# Reshaping a minibinder against a universal stress protein

The starting design is a helical minibinder of 75 residues, modelled against a universal stress protein from Gammaproteobacteria. All structures and outcomes here are computed predictions, not laboratory measurements.

Target sequence: MTRYRHVLAAVDFSEATDPVAGQALDLARRYEAELTFLHVLEYVPPLDLGYEPVVAPDWLPDEQELLAAARARLEELAGRLGAREAHLRAEWGHPRSDVVRLAEEAGADLIVLGSHGRRGLTRLLGSTADAVLHSARCDVLAVRIG

Starting binder: MSREEILEEFLEEVEDSPSLSRKVRIPLAELLQYFKYLPPDEEAVDNFVEYAAKHGSDPEEARRYASELLEIFRQ

The binder lies against the target mainly through its second helix. One end meets a long target loop bearing Val54, Pro57, Trp59, Leu60 and Pro61, which the binder's third helix also touches. At the other end, binder Tyr37 sits among the target's Phe13, His39, Leu41, Leu66 and Ala70.

Each trial edits the best binder so far, called the template, and is compared with it.

## Trial 1: Lys36Phe

Binder Lys36, in the second helix, holds its positive charge close to the target's Arg118. With phenylalanine here, predicted affinity is higher, and this design becomes the template.

Phe36 packs against target Phe13, and its backbone hydrogen-bonds to target Arg73. Replacing a like-charge pairing with an aromatic contact probably outweighs the contacts that binder Arg22 and Ile26 lose with the long loop.

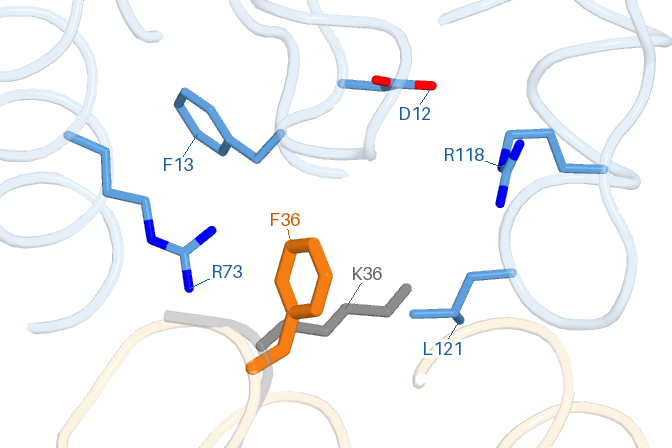
Lys36Phe near target Phe13, Arg73 and Arg118, with the old side chain gray, the new one orange and target residues blue. These views use one predicted model apiece and draw its polar contacts as dashes; some don't hold up in repeat predictions, and the text doesn't count them.

## Trial 2: Arg25Lys

Arg25, also in the binder's second helix, has no consistent contact with the target. Predicted binding is essentially unchanged by lysine, so the template stays.

Lys25 only grazes target Leu47, and binder Glu8 loses its contact with target Arg119. A swap that preserves charge at the rim seems to matter little.

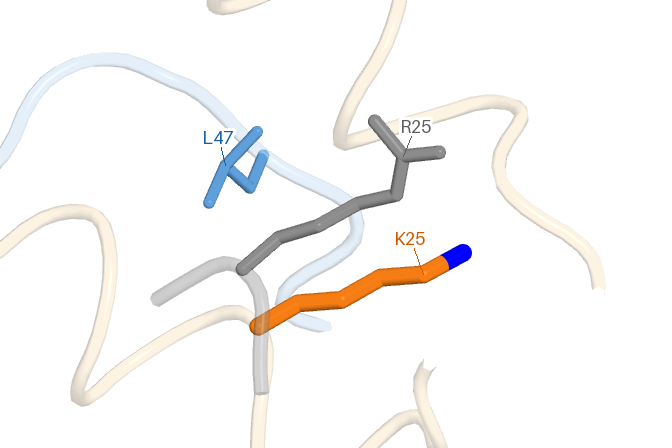
Arg25Lys beside target Leu47.

## Trial 3: Pro27Ile

Binder Pro27 lies in the second helix and, in the current template, makes no steady target contact. The isoleucine variant is a better predicted binder and is carried forward.

Ile27 packs against the target's Val54, Pro57, Trp59 and Leu60. Binder Lys23 also reaches target Val54, while binder Ile26 and Tyr51 each give up a loop contact. The larger nonpolar side chain likely fills a hydrophobic patch that proline leaves open, and removing proline may also steady the helix.

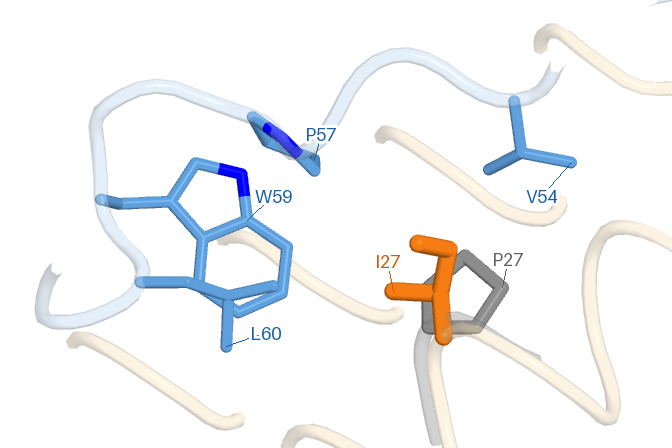
Pro27Ile with target Val54, Pro57, Trp59 and Leu60.

## Trial 4: Ile26Val

The neighboring binder residue, Ile26, only brushes the target's Val44 and Pro45. Shortened to valine, the design ranks about level with the template, which is kept.

Val26 packs on target Val54, and binder Arg22 picks up target Asp48. These contacts at the edge of the interface apparently add little.

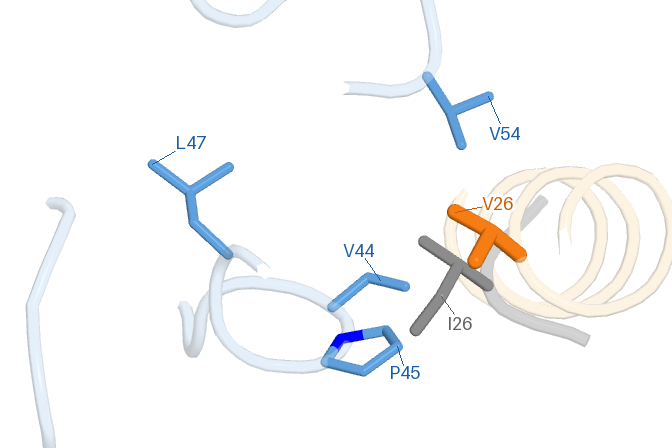
Ile26Val with target Val44, Pro45, Leu47 and Val54.

## Trial 5: Tyr37Met

Binder Tyr37, at the end of the second helix, packs against the target's Phe13, His39, Leu41, Leu66 and Ala70 and hydrogen-bonds to His39. Methionine gives a predicted loss and is set aside.

Met37 touches target Phe13, Leu66, Ala69 and Ala70, but neither His39 nor Leu41, and the hydrogen bond is gone. Hydrophobic character alone seems insufficient: the pocket probably suits a ring with a polar tip.

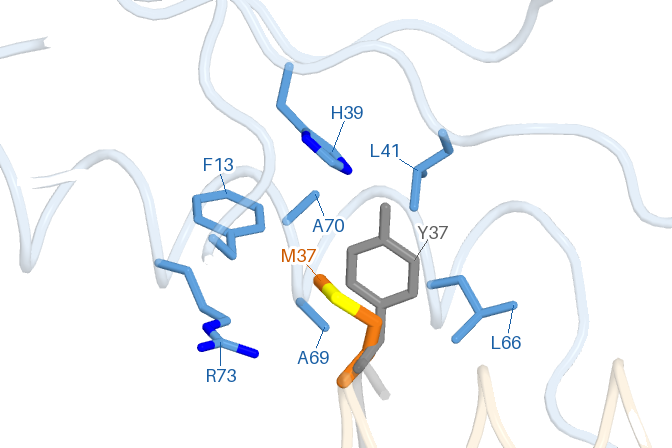
Tyr37Met among target Phe13, His39, Leu41, Leu66 and Ala70.

## Trial 6: Ile26Lys

Binder Ile26, with its faint contacts to target Val44 and Pro45, now becomes a long, charged residue. Predicted affinity is about the same, and the template stands.

Lys26 rests on target Val54, as valine does. Tolerance of such different side chains suggests that this position is partly exposed and contributes little.

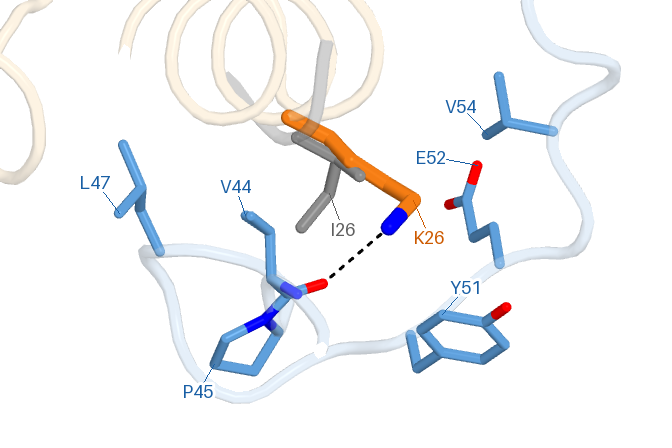
Ile26Lys near target Val44, Pro45, Glu52 and Val54.

## Trial 7: Tyr37Asn

Asparagine replaces binder Tyr37, the residue that contacts the target's Phe13 and Leu66 and hydrogen-bonds to its His39. Predicted binding is sharply reduced, and the edit is dropped.

The binder shifts, bringing its Leu11, Glu15 and Arg25 against target Leu47 or Leu49. Asn37 touches target Leu41 and hydrogen-bonds to the backbone of target Glu42. A small polar side chain probably cannot fill the pocket, and a hydrogen bond elsewhere does not compensate.

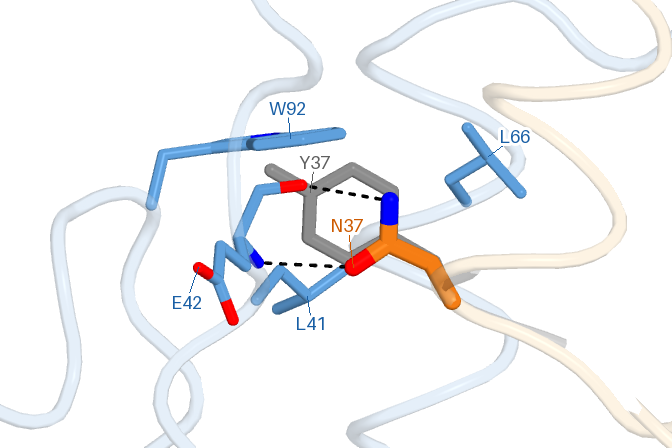
Tyr37Asn with target Leu41, Glu42, Leu66 and Trp92, the old binder laid onto the new pose.

## Trial 8: Gln33Trp + Asn47Trp + Phe48Tyr

Binder Gln33 hydrogen-bonds to the backbone of target Glu42 and packs on target Leu66 and Trp92. In the binder's third helix, Asn47 and Phe48 both touch target Trp59. The combination ranks far lower and is discarded.

Trp33 packs on target Val44, Leu66 and Trp92 without the hydrogen bond. Trp47 meets target Pro57 and Trp59, while Tyr48 has no steady contact. The pose moves, pulling binder Ile27 off target Val54 and Pro57. The added bulk may unseat the binder, though no single edit can be blamed.

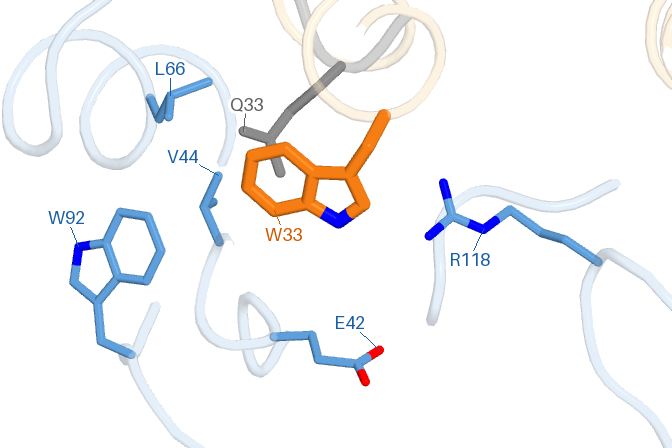
Gln33Trp with target Glu42, Val44, Leu66 and Trp92.

## Trial 9: Ile27Leu + Tyr34Ile + Tyr37Leu

All three edits fall in the binder's second helix. Ile27 covers the target patch from Val54 to Leu60, Tyr34 lies on target Leu60 and Pro61, and Tyr37 occupies the pocket by target His39. The result is a much poorer predicted binder, so the template is retained.

Leu27 misses target Val54, Ile34 meets target Pro61 and Leu66, and Leu37 keeps only target Phe13 and Ala70. Binder Gln33 also loses its hydrogen bond. Earlier trials make Tyr37Leu a suspect, but the effects cannot be separated.

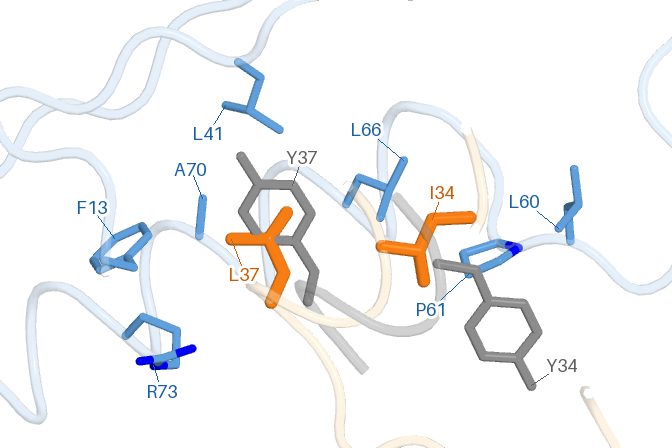
Tyr37Leu and Tyr34Ile with target Phe13, Leu41, Leu60, Pro61, Leu66 and Ala70.

## Trial 10: Ile27Gly + Glu30Asp + Tyr37Phe

Binder Ile27 and Tyr37 sit in their respective patch and pocket, and between them Glu30 packs on target Val44 and Leu60. Changing all three brings a large predicted loss, and none is kept.

The model finds no reliable placement for the binder, so there are no new contacts to read. Glycine removes a side chain and tends to weaken helices, aspartate shortens the reach, and phenylalanine lacks the hydroxyl. Any of these could contribute.

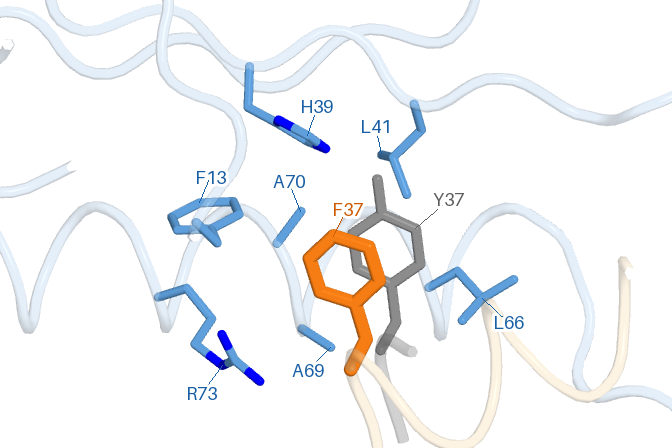
Tyr37Phe with target Phe13, His39, Leu41 and Leu66.

## Trial 11: Lys23Ser

Binder Lys23, early in the second helix, rests on target Val54. Serine leaves predicted binding about where it was, and the template holds.

Ser23 still touches the same valine, which suggests that the lysine's length and charge are dispensable.

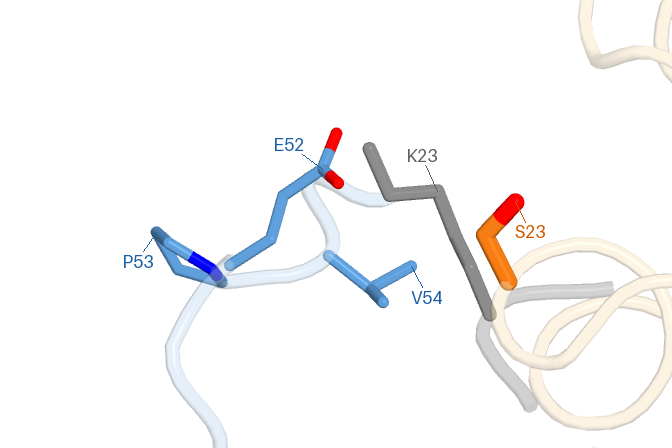
Lys23Ser beside target Glu52, Pro53 and Val54.

## Trial 12: Phe36Ile

Binder Phe36 packs on target Phe13 and makes a backbone hydrogen bond to target Arg73. Predicted affinity is lower with isoleucine, so phenylalanine stays.

Ile36 preserves the hydrogen bond but loses target Phe13, and binder Glu4, Glu30 and Leu38 also shed contacts. Since isoleucine is uncharged too, the benefit in trial 1 likely involves the ring's reach and shape as well as any relief from repulsion.

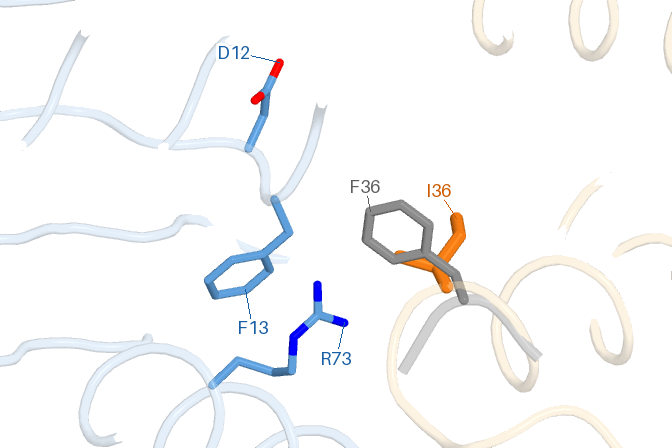
Phe36Ile with target Asp12, Phe13 and Arg73.

## Trial 13: Leu38His

Binder Leu38, in the loop after the second helix, packs against the target's Pro61, Leu66 and Ala69. The histidine variant ranks far below the template and is not adopted.

His38 barely reaches those same residues, and binder Glu4 and Glu30 lose contacts too. A flat, polar ring is probably a poor match for this nonpolar surface.

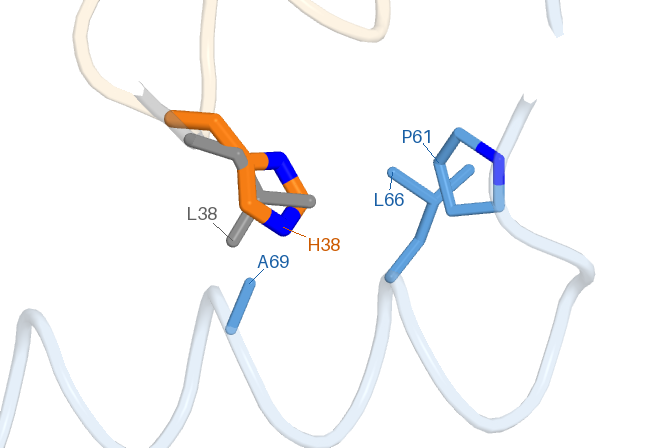
Leu38His against target Pro61, Leu66 and Ala69.

## Trial 14: Glu4Gln + Tyr37Leu + Leu38Phe

Glu4, in the binder's first helix, touches target Ser14 and hydrogen-bonds to the backbone of target Glu15, despite their like charges. Binder Tyr37 and Leu38 both pack around target Leu66. Predicted binding is greatly reduced, and the template remains.

Gln4 hydrogen-bonds to target His116 instead. Leu37 touches target Phe13, Ala69 and Ala70, and Phe38 touches target Pro61 and Ala69. Neither reaches target Leu66, and binder Gln33 loses it too. Disrupted packing there plausibly outweighs any benefit from removing the charge.

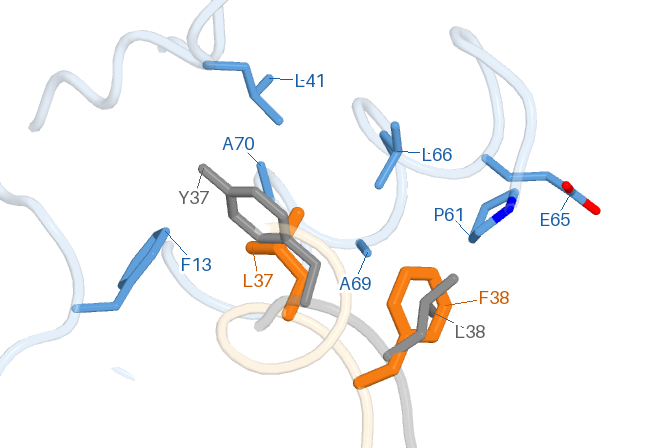
Tyr37Leu and Leu38Phe with target Phe13, Pro61, Leu66, Ala69 and Ala70.

## Trial 15: Glu30Lys + Leu32Asn + Tyr34Lys

In the binder's second helix, Glu30 packs on target Val44 and Leu60, Leu32 has no regular target contact, and Tyr34 lies on target Leu60 and Pro61. Together the edits give a predicted gain, and all three enter the template.

Both lysines preserve their predecessors' contacts, and Lys30 adds a hydrogen bond to the backbone of target Val44. Asn32 stays clear of the target. Lysine offers a nonpolar stem with a hydrogen-bond donor at its tip, and its charge may suit this acidic loop. Which edit deserves the credit is unresolved.

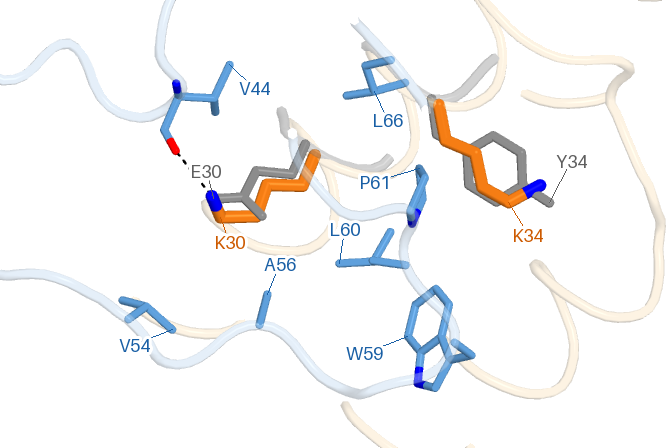
Glu30Lys and Tyr34Lys with target Val44, Trp59, Leu60 and Pro61.

## Trial 16: Leu31Trp

Binder Leu31, midway along the second helix, lightly touches target Trp59 and Leu60. With tryptophan, predicted affinity is much lower, and the edit is rejected.

Trp31 does pack on both residues, and binder Tyr37 and Ala44 gain contacts. However, binder Gln33 loses target Leu66 and Trp92, and binder Lys34 loses target Leu60. The large ring may act as a wedge or disturb the binder's own packing.

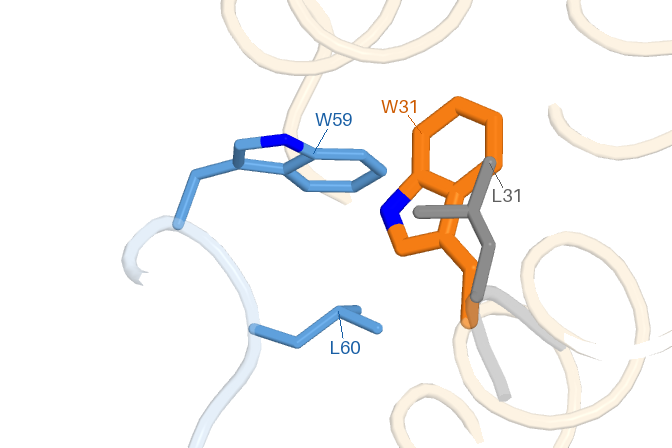
Leu31Trp beside target Trp59 and Leu60.

## Trial 17: Arg22Met + Ile27Trp + Tyr37Asp

Binder Arg22 rests on target Tyr51, binder Ile27 on the loop's hydrophobic patch, and binder Tyr37 in the pocket by target His39. This variant is a far poorer predicted binder and goes no further.

No trustworthy pose emerges. Aspartate would put a charge in a largely nonpolar pocket, and tryptophan might crowd the loop, but neither idea is tested alone.

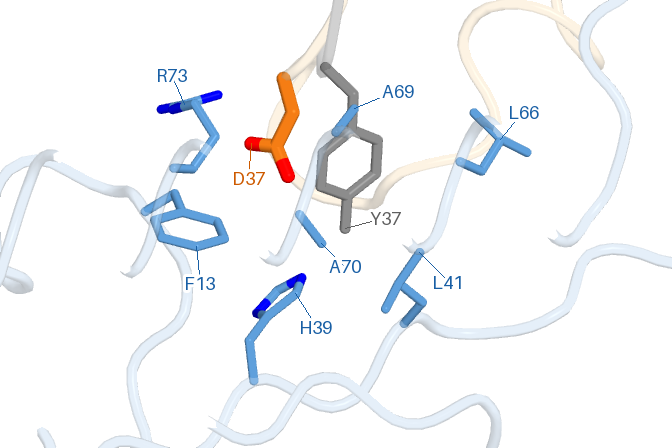
Tyr37Asp with target Phe13, His39, Leu41 and Leu66.

## Trial 18: Glu5Asp

Glu5, in the binder's first helix, makes no lasting contact with the target. Aspartate produces no clear predicted gain or loss, and the template is kept.

Asp5 has no steady contact either, as expected for a conservative change outside the interface.

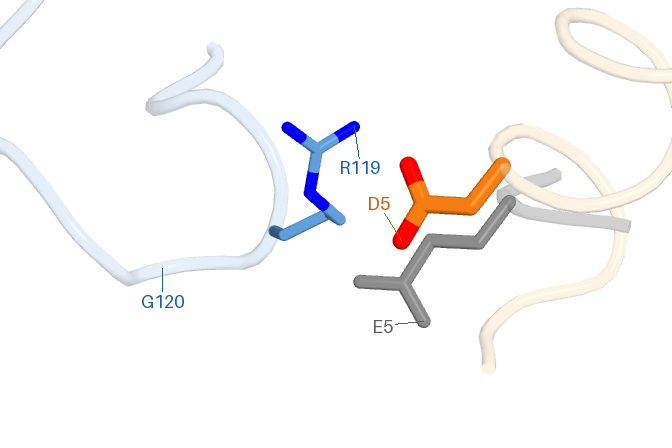
Glu5Asp with target Arg119 and Gly120.

## Trial 19: Asn47Arg

Binder Asn47, in the third helix, packs on target Trp59. The arginine variant ranks about the same and does not replace the template.

Arg47 touches the same tryptophan. Arginine can interact favorably with aromatic rings, but here it seems to offer nothing beyond the existing contact.

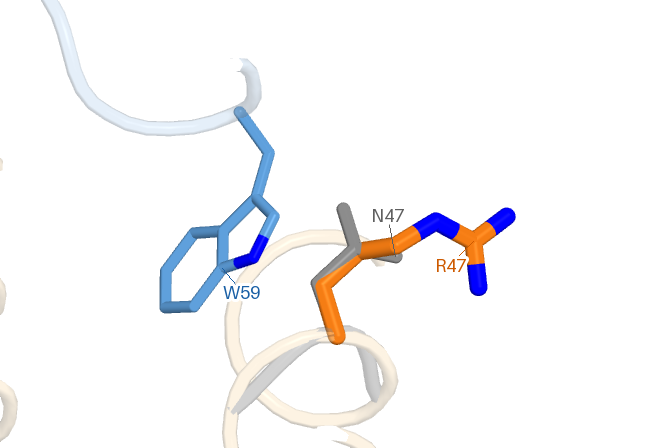
Asn47Arg beside target Trp59.

## The resulting design

The best design is the template from trial 15, carrying Pro27Ile + Glu30Lys + Leu32Asn + Tyr34Lys + Lys36Phe. It ranks far higher than the starting design, and its interface is predicted with confidence.

Final binder: MSREEILEEFLEEVEDSPSLSRKVRIILAKLNQKFFYLPPDEEAVDNFVEYAAKHGSDPEEARRYASELLEIFRQ

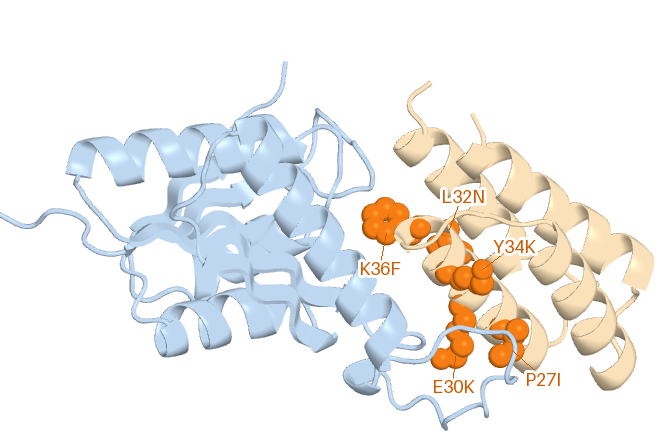
The final complex, with the target pale blue, the binder pale orange and side chains that differ from the start as orange spheres.

## What this target wants from a binder

The predictions favor a helix held at two largely hydrophobic sites. At one, binder position 37 prefers tyrosine, which fills the pocket around target Phe13, Leu41 and Leu66 and hydrogen-bonds to target His39. Beside it, binder position 36 favors an aromatic ring against target Phe13, and position 38 favors leucine against target Pro61, Leu66 and Ala69. At the other site, binder position 27 favors isoleucine on the target's Val54, Pro57, Trp59 and Leu60.

Between these sites, the best model uses long side chains with polar tips. Binder Lys30 and Gln33 hydrogen-bond to the target backbone, while Lys34 lies across target Leu60 and Pro61. The evidence here is less direct, because these positions change only in groups. Binder positions 5, 23, 25, 26 and 47 tolerate the substitutions tried, with no clear predicted benefit.

The predictions argue against replacing binder Tyr37, against lysine or isoleucine at binder position 36, against histidine at 38, and against tryptophan at 31. Extra bulk is favored where it reaches an open nonpolar surface and leaves the rest of the helix seated.